How do you hold on to a surface where greasy side chains lie among charges and exposed backbone? That is the problem posed by our target, a Uma2 family endonuclease from Cyanophyceae, or possibly one domain of it. A binder has to cover the hydrocarbon while compensating every polar group it takes away from water.

Here is the target: MPQTQTVLALEVPQYADLKSAIWGTCQAWCQAQGYSDPVCRNGEWWAFPPHSVMPVSIKTVMASDSQQWVKIGPVTLALFPDGSLAKGIPASALAPRSAS

And here is our starting design, a helical minibinder of 63 residues: SFGLRRLLRRLRREGFAPEVVAEVERIYRSLSRDYAELGQEEHIPNLPEIGYNIALQLQARRQ

Every structure and every verdict on binding is computed, and nothing has been measured. Each step alters the best design so far, and we keep its changes only if predicted binding improves.

We begin with Y35W+Q40I+H43Y. The binder's Y35 lies against the target's L18, I22 and L85 and hydrogen bonds to the backbone of G83. Its Q40 touches target G43, and its H43 meets target G43, D82, S84 and L85. Given these changes, the model would expect greatly diminished binding. It finds no reliable placement for the binder. Tryptophan may be too bulky, but we cannot single out one change among three.

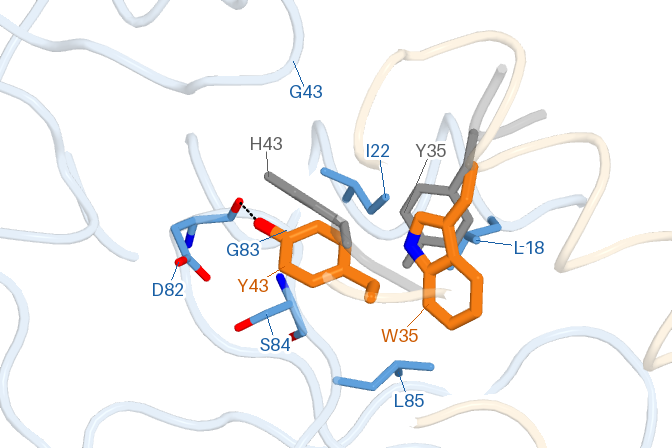
Y35W and H43Y near target L18, I22, D82 and L85, with old side chains gray, new ones orange and target residues blue. Dashes in these pictures mark polar contacts in a single prediction; a bond that most other predictions lack is treated as absent in the text.

Next comes E23I, in the binder's second helix, where the glutamate only grazes target P74. Judged against the starting design, E23I confers diminished predicted binding. The isoleucine finds no lasting partner, although the binder's E49 and N53 now reach target K87. These contacts do not explain the loss.

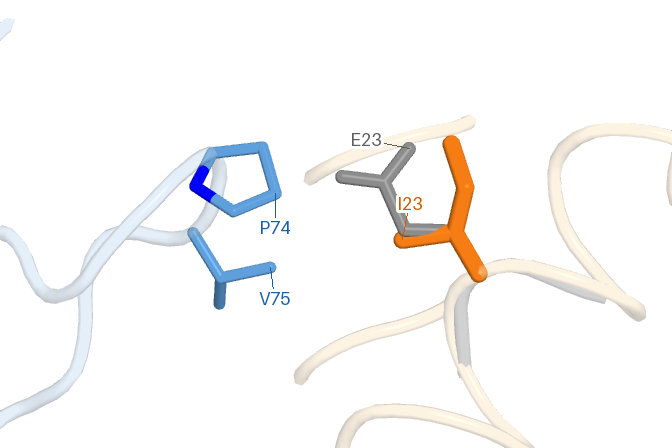
E23I near target P74 and V75, with the old binder laid onto the new pose.

In the third helix, I50 rests on target L85, and we try I50F. Our calculations indicate that it favors complex formation. The ring keeps L85 and adds target L77 and I89, while the binder's P45 and L47 pick up target L85 and K87, respectively. Broader hydrophobic coverage plausibly outweighs the loss of a backbone hydrogen bond to L85 and a contact with target V75. We carry I50F forward.

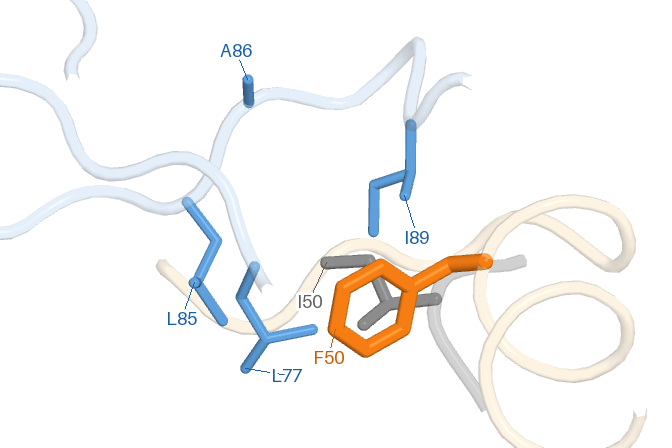
I50F among target L77, L85, A86 and I89.

Now take E37K+Q40W+P45K. The binder's E37 forms a salt bridge with target K19, Q40 hydrogen bonds to the backbone of target G43, and P45 leans on target L85. Together the changes seem to diminish predicted affinity sharply, and no convincing complex emerges. Facing one lysine with another could be costly, though the other two changes may contribute.

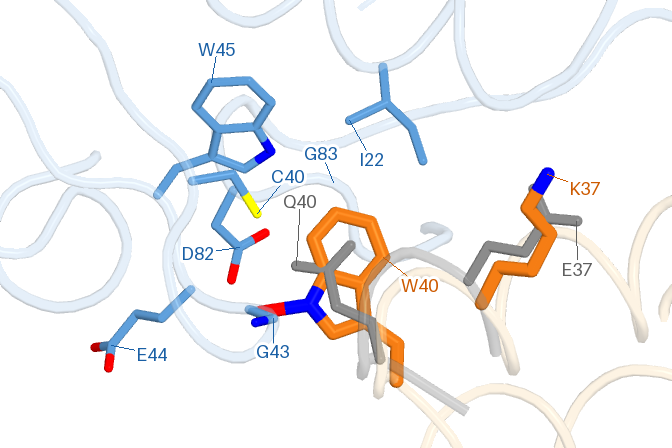
Q40W and E37K, with target I22, G43, W45 and D82.

Y35F removes just the hydroxyl from the tyrosine that touches target L18, I22 and L85 and bonds to G83. For this binder, modelled association is disfavored relative to the best design so far. Phenylalanine retains L18 and L85 but loses I22 and the hydrogen bond. The hydroxyl probably both satisfies the target backbone and positions the ring.

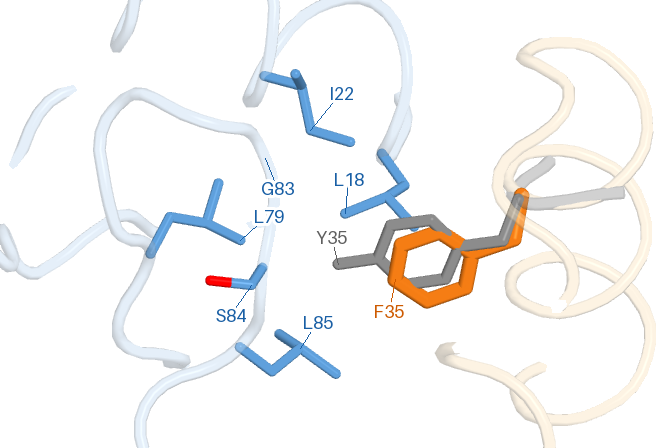
Y35F beside target L18, I22, G83 and L85.

Next door we try D34Q. The aspartate touches target L18 and K19 and accepts a hydrogen bond from the L18 backbone. After the change, the binder is predicted to bind more loosely. Glutamine keeps both interactions with L18 but lets go of K19, which suggests that a short, negative side chain suits the space beside that lysine.

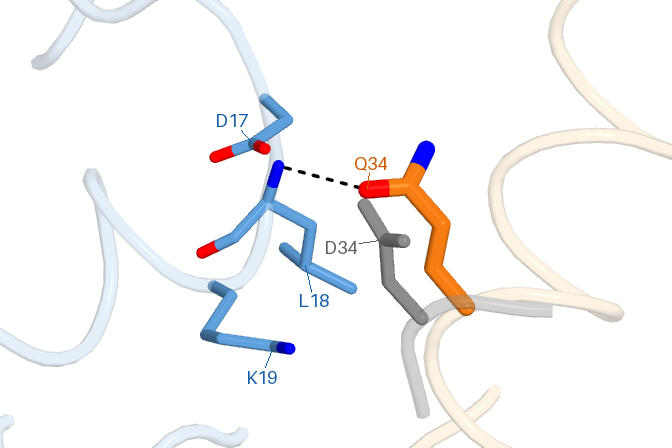
D34Q with target D17, L18 and K19.

D34R+Y35L+L58M alters both of those neighbors of target L18, along with a leucine that covers target P74 and V75. Given this combination, the model would expect much weaker binding. It cannot settle on a bound arrangement. Reversing the charge near target K19 and removing the tyrosine are both plausible causes, but this step does not separate them.

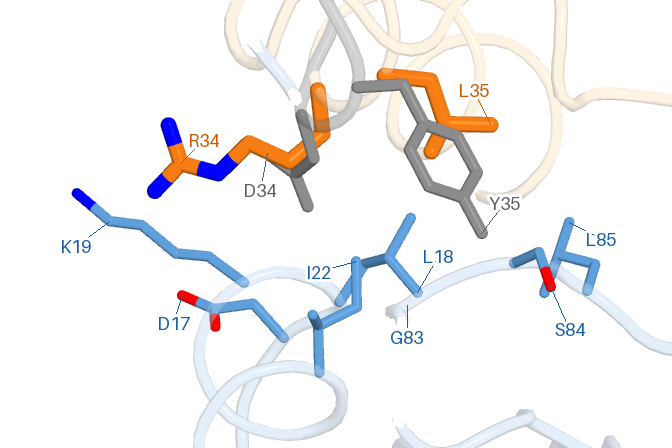
Y35L and D34R near target L18, K19, I22 and L85.

Consider L31I+Q57H+R61S. The binder's L31 touches target L18, and R61 touches target P74. Its Q57 lies along target V75, T76 and L94, hydrogen bonding to the T76 backbone. Our calculations indicate that these changes strongly disfavor the complex. I31 still reaches L18, but H57 gives up the hydrogen bond and sits by target S92 and L94, and S61 has no stable partner. A weakened hold on the target's P74 to T76 stretch may be responsible.

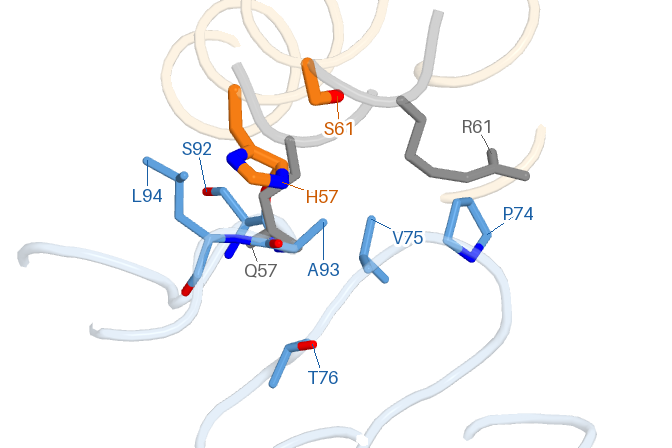
Q57H and R61S with target P74, V75, T76, S92 and L94.

Q57I changes only that glutamine, with its bond to target T76. It seems to diminish computed affinity greatly. Isoleucine merely brushes target S92, and the whole binder shifts, losing contacts with target P74, L85 and K87 and bringing its D34 near the like-charged target D17. The amide probably helps fix the helix in register, which a hydrocarbon cannot do by hydrogen bonding.

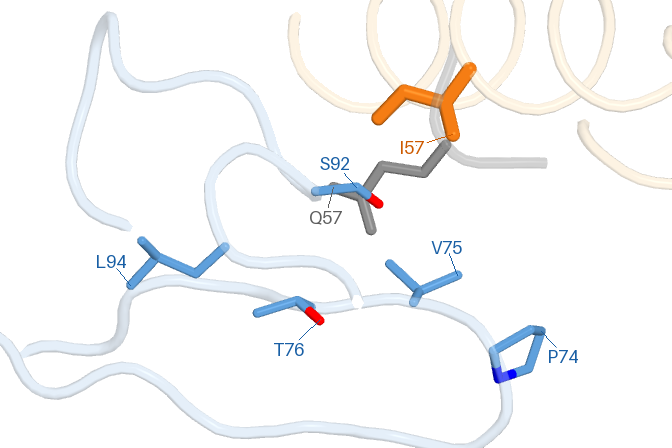
Q57I near target V75, T76, S92 and L94.

With G39S we move to the loop between the binder's second and third helices, where glycine scarcely meets target G43. Predicted association is disfavored relative to the best design so far. Serine makes equally little contact, and the binder's D34 loses its hydrogen bond to target L18. Perhaps the turn needs backbone angles that glycine adopts most easily.

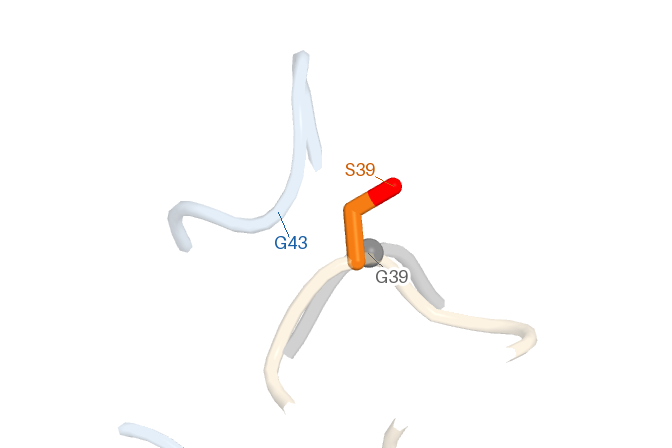
G39S beside target G43.

L31K puts a lysine where leucine lies against target L18. After this change, the binder is expected to bind far more loosely. No dependable docking remains, and a likely reason is the cost of burying a charge against hydrocarbon.

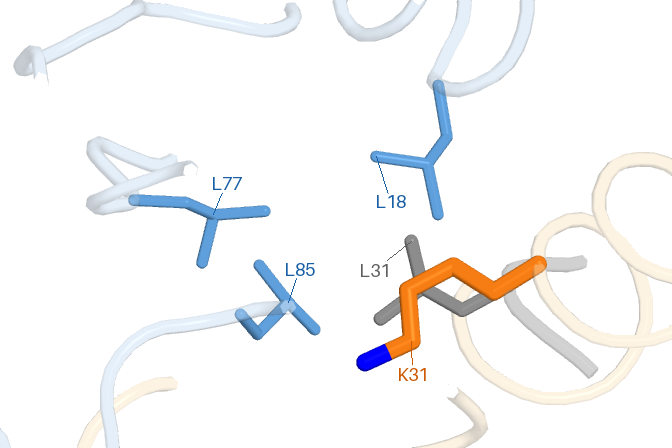
L31K with target L18, L77 and L85.

We return to the loop glycine at the edge of target G43, this time with G39L. Here the model would expect severely diminished binding, and it cannot place the binder with any certainty. Taken with serine, this suggests that the turn has little tolerance for a side chain, especially a large one.

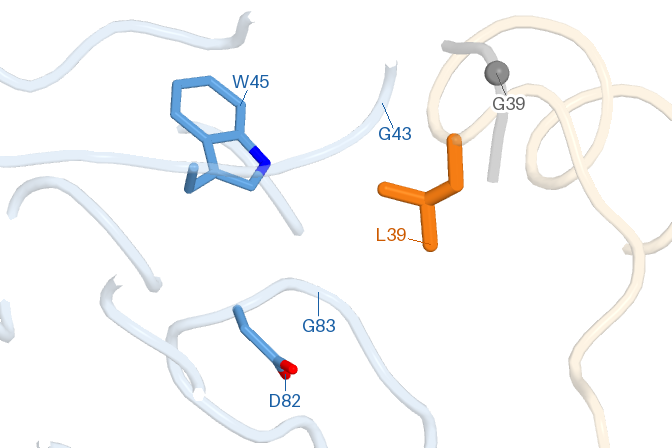
G39L near target G43, W45, D82 and G83.

Now we take H43Y alone. In the best design so far, this histidine touches only target S84. Judged against that design, H43Y confers greatly improved predicted binding. Tyrosine spreads over target D82, G83 and S84 and hydrogen bonds to D82, so it may simply fit this loop better than histidine. We keep it alongside I50F. Notice that it was also in our first step: a losing combination can conceal a useful change.

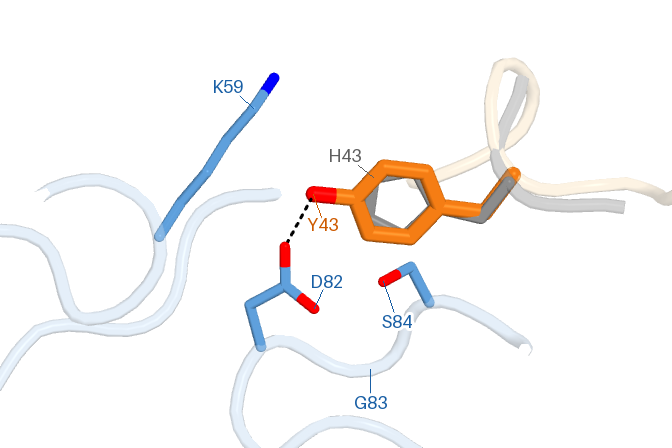
H43Y with target K59, D82, G83 and S84.

D34I revisits the aspartate that touches target L18 and K19 and bonds to the L18 backbone. It seems to diminish modelled affinity. Isoleucine touches both residues but cannot make the hydrogen bond. Glutamine kept that bond and also lost ground, so the carboxylate itself probably matters.

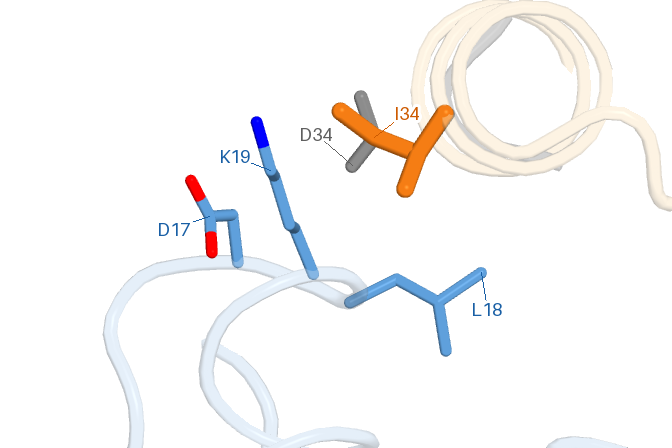
D34I beside target D17, L18 and K19.

P45A+F50I+N53E reworks the third helix. At this point P45 touches target L85, F50 touches target L77, and N53 touches target I89. For the binder carrying all three, predicted association is favored over the best design so far. A45 has no persistent contact, I50 meets target L85 and K87, and E53 hydrogen bonds to the backbone of target G88. Elsewhere, the binder's E42 gains a salt bridge with target K59, and its D34 bonds to the backbone of target K19. These polar links may explain the gain, but no single change can claim it. We keep all three, which returns position 50 to isoleucine.

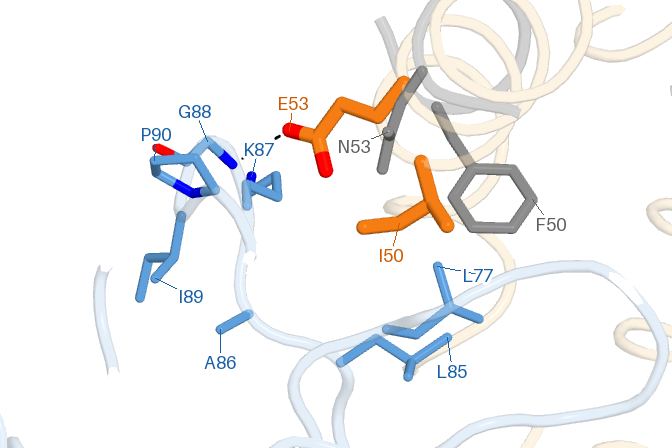
N53E and F50I among target L77, L85, K87, G88 and I89.

L38P replaces a leucine that rests against target K19 at the end of the binder's second helix. After it, the binder is predicted to bind much more loosely. Proline only skims target N42, and hydrogen bonds from the binder's D34 and Q40 to target K19 and D82 disappear. Lacking an amide hydrogen, proline probably distorts the helix end and the adjoining loop.

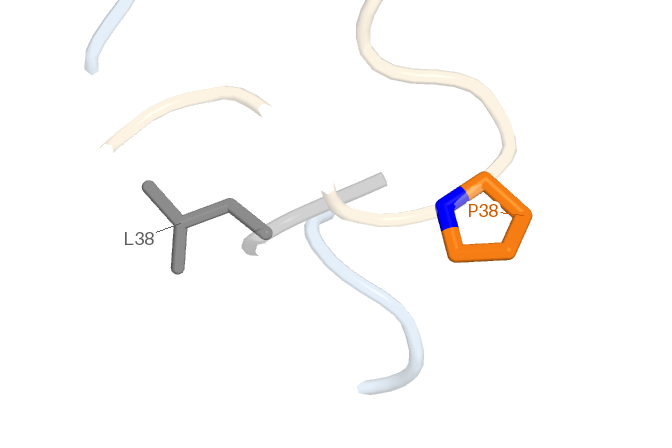
L38P, with the old binder laid onto the new pose and no target residue near enough to draw.

Y43L exchanges the tyrosine that covers target D82, G83 and S84 and bonds to D82. Given this change, the model would expect essentially unaltered binding. Leucine touches only S84 and the salt bridge to target K59 goes, while the binder's Q40 gains a hydrogen bond to target W45, perhaps in compensation. So the tyrosine's hydrogen bond appears dispensable in this setting. With no gain, Y43 stays.

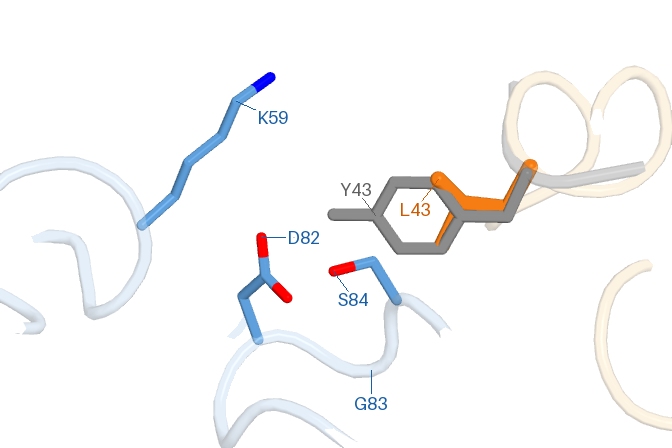
Y43L with target K59, D82, G83 and S84.

E49D shortens a glutamate that lies against target K87 and forms a salt bridge with it. Judged against the best design so far, it confers no appreciable change in predicted binding. Aspartate preserves both interactions, although the binder's N46 loses its hold on K87. Charge seems to count for more than length here, and we retain E49.

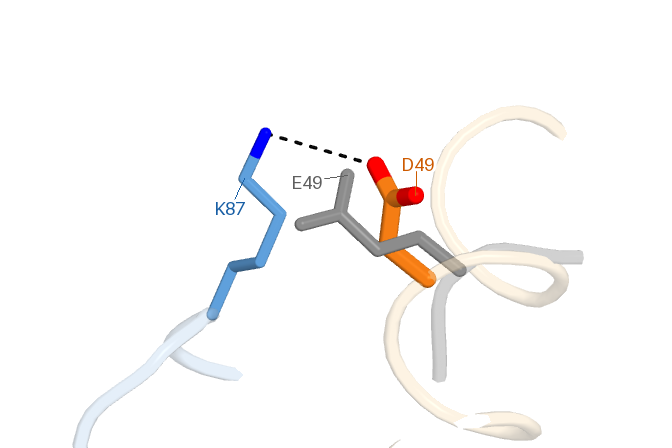
E49D beside target K87.

The best design overall therefore carries H43Y+P45A+N53E. It is predicted to bind far better than the starting design, and its interface is modelled with confidence.

Here is its sequence: SFGLRRLLRRLRREGFAPEVVAEVERIYRSLSRDYAELGQEEYIANLPEIGYEIALQLQARRQ

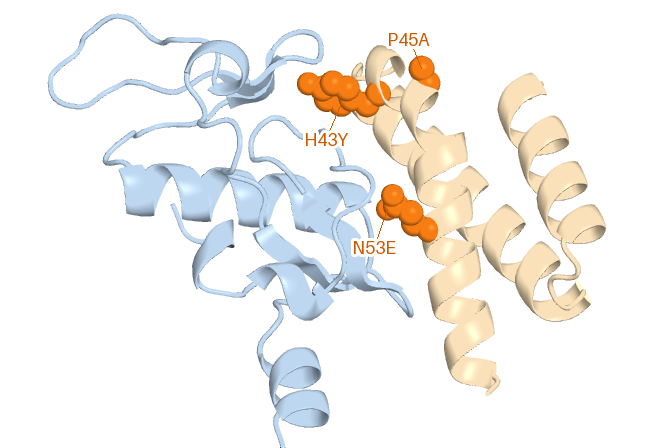
The whole final complex, with the target pale blue, the binder pale orange and side chains that differ from the start as orange spheres.

So what does this target want? From the binder's second helix, the predictions favor leucine at 31 against target L18, aspartate at 34 for the backbone of target L18 and K19, and tyrosine at 35, whose ring covers hydrocarbon while its hydroxyl reaches target G83. The binder's E37 and L38 attend to target K19, and glycine at 39 makes the turn.

From the third helix, they favor glutamine at 57 for the backbone of target T76, with hydrophobic residues at 50, 54 and 58 covering target L85, L77, V75 and P74. Position 43 does better with tyrosine than histidine, and leucine serves about as well as tyrosine. Either acid at 49 pairs with target K87, while alanine at 45 and glutamate at 53 are supported only as part of a combination.

The predictions argue against lysine at 31, proline at 38, a side chain at 39, and giving up the carboxylate at 34, the hydroxyl at 35 or the amide at 57. They favor a binder that covers the greasy patches and keeps well-placed polar groups for the backbone between them.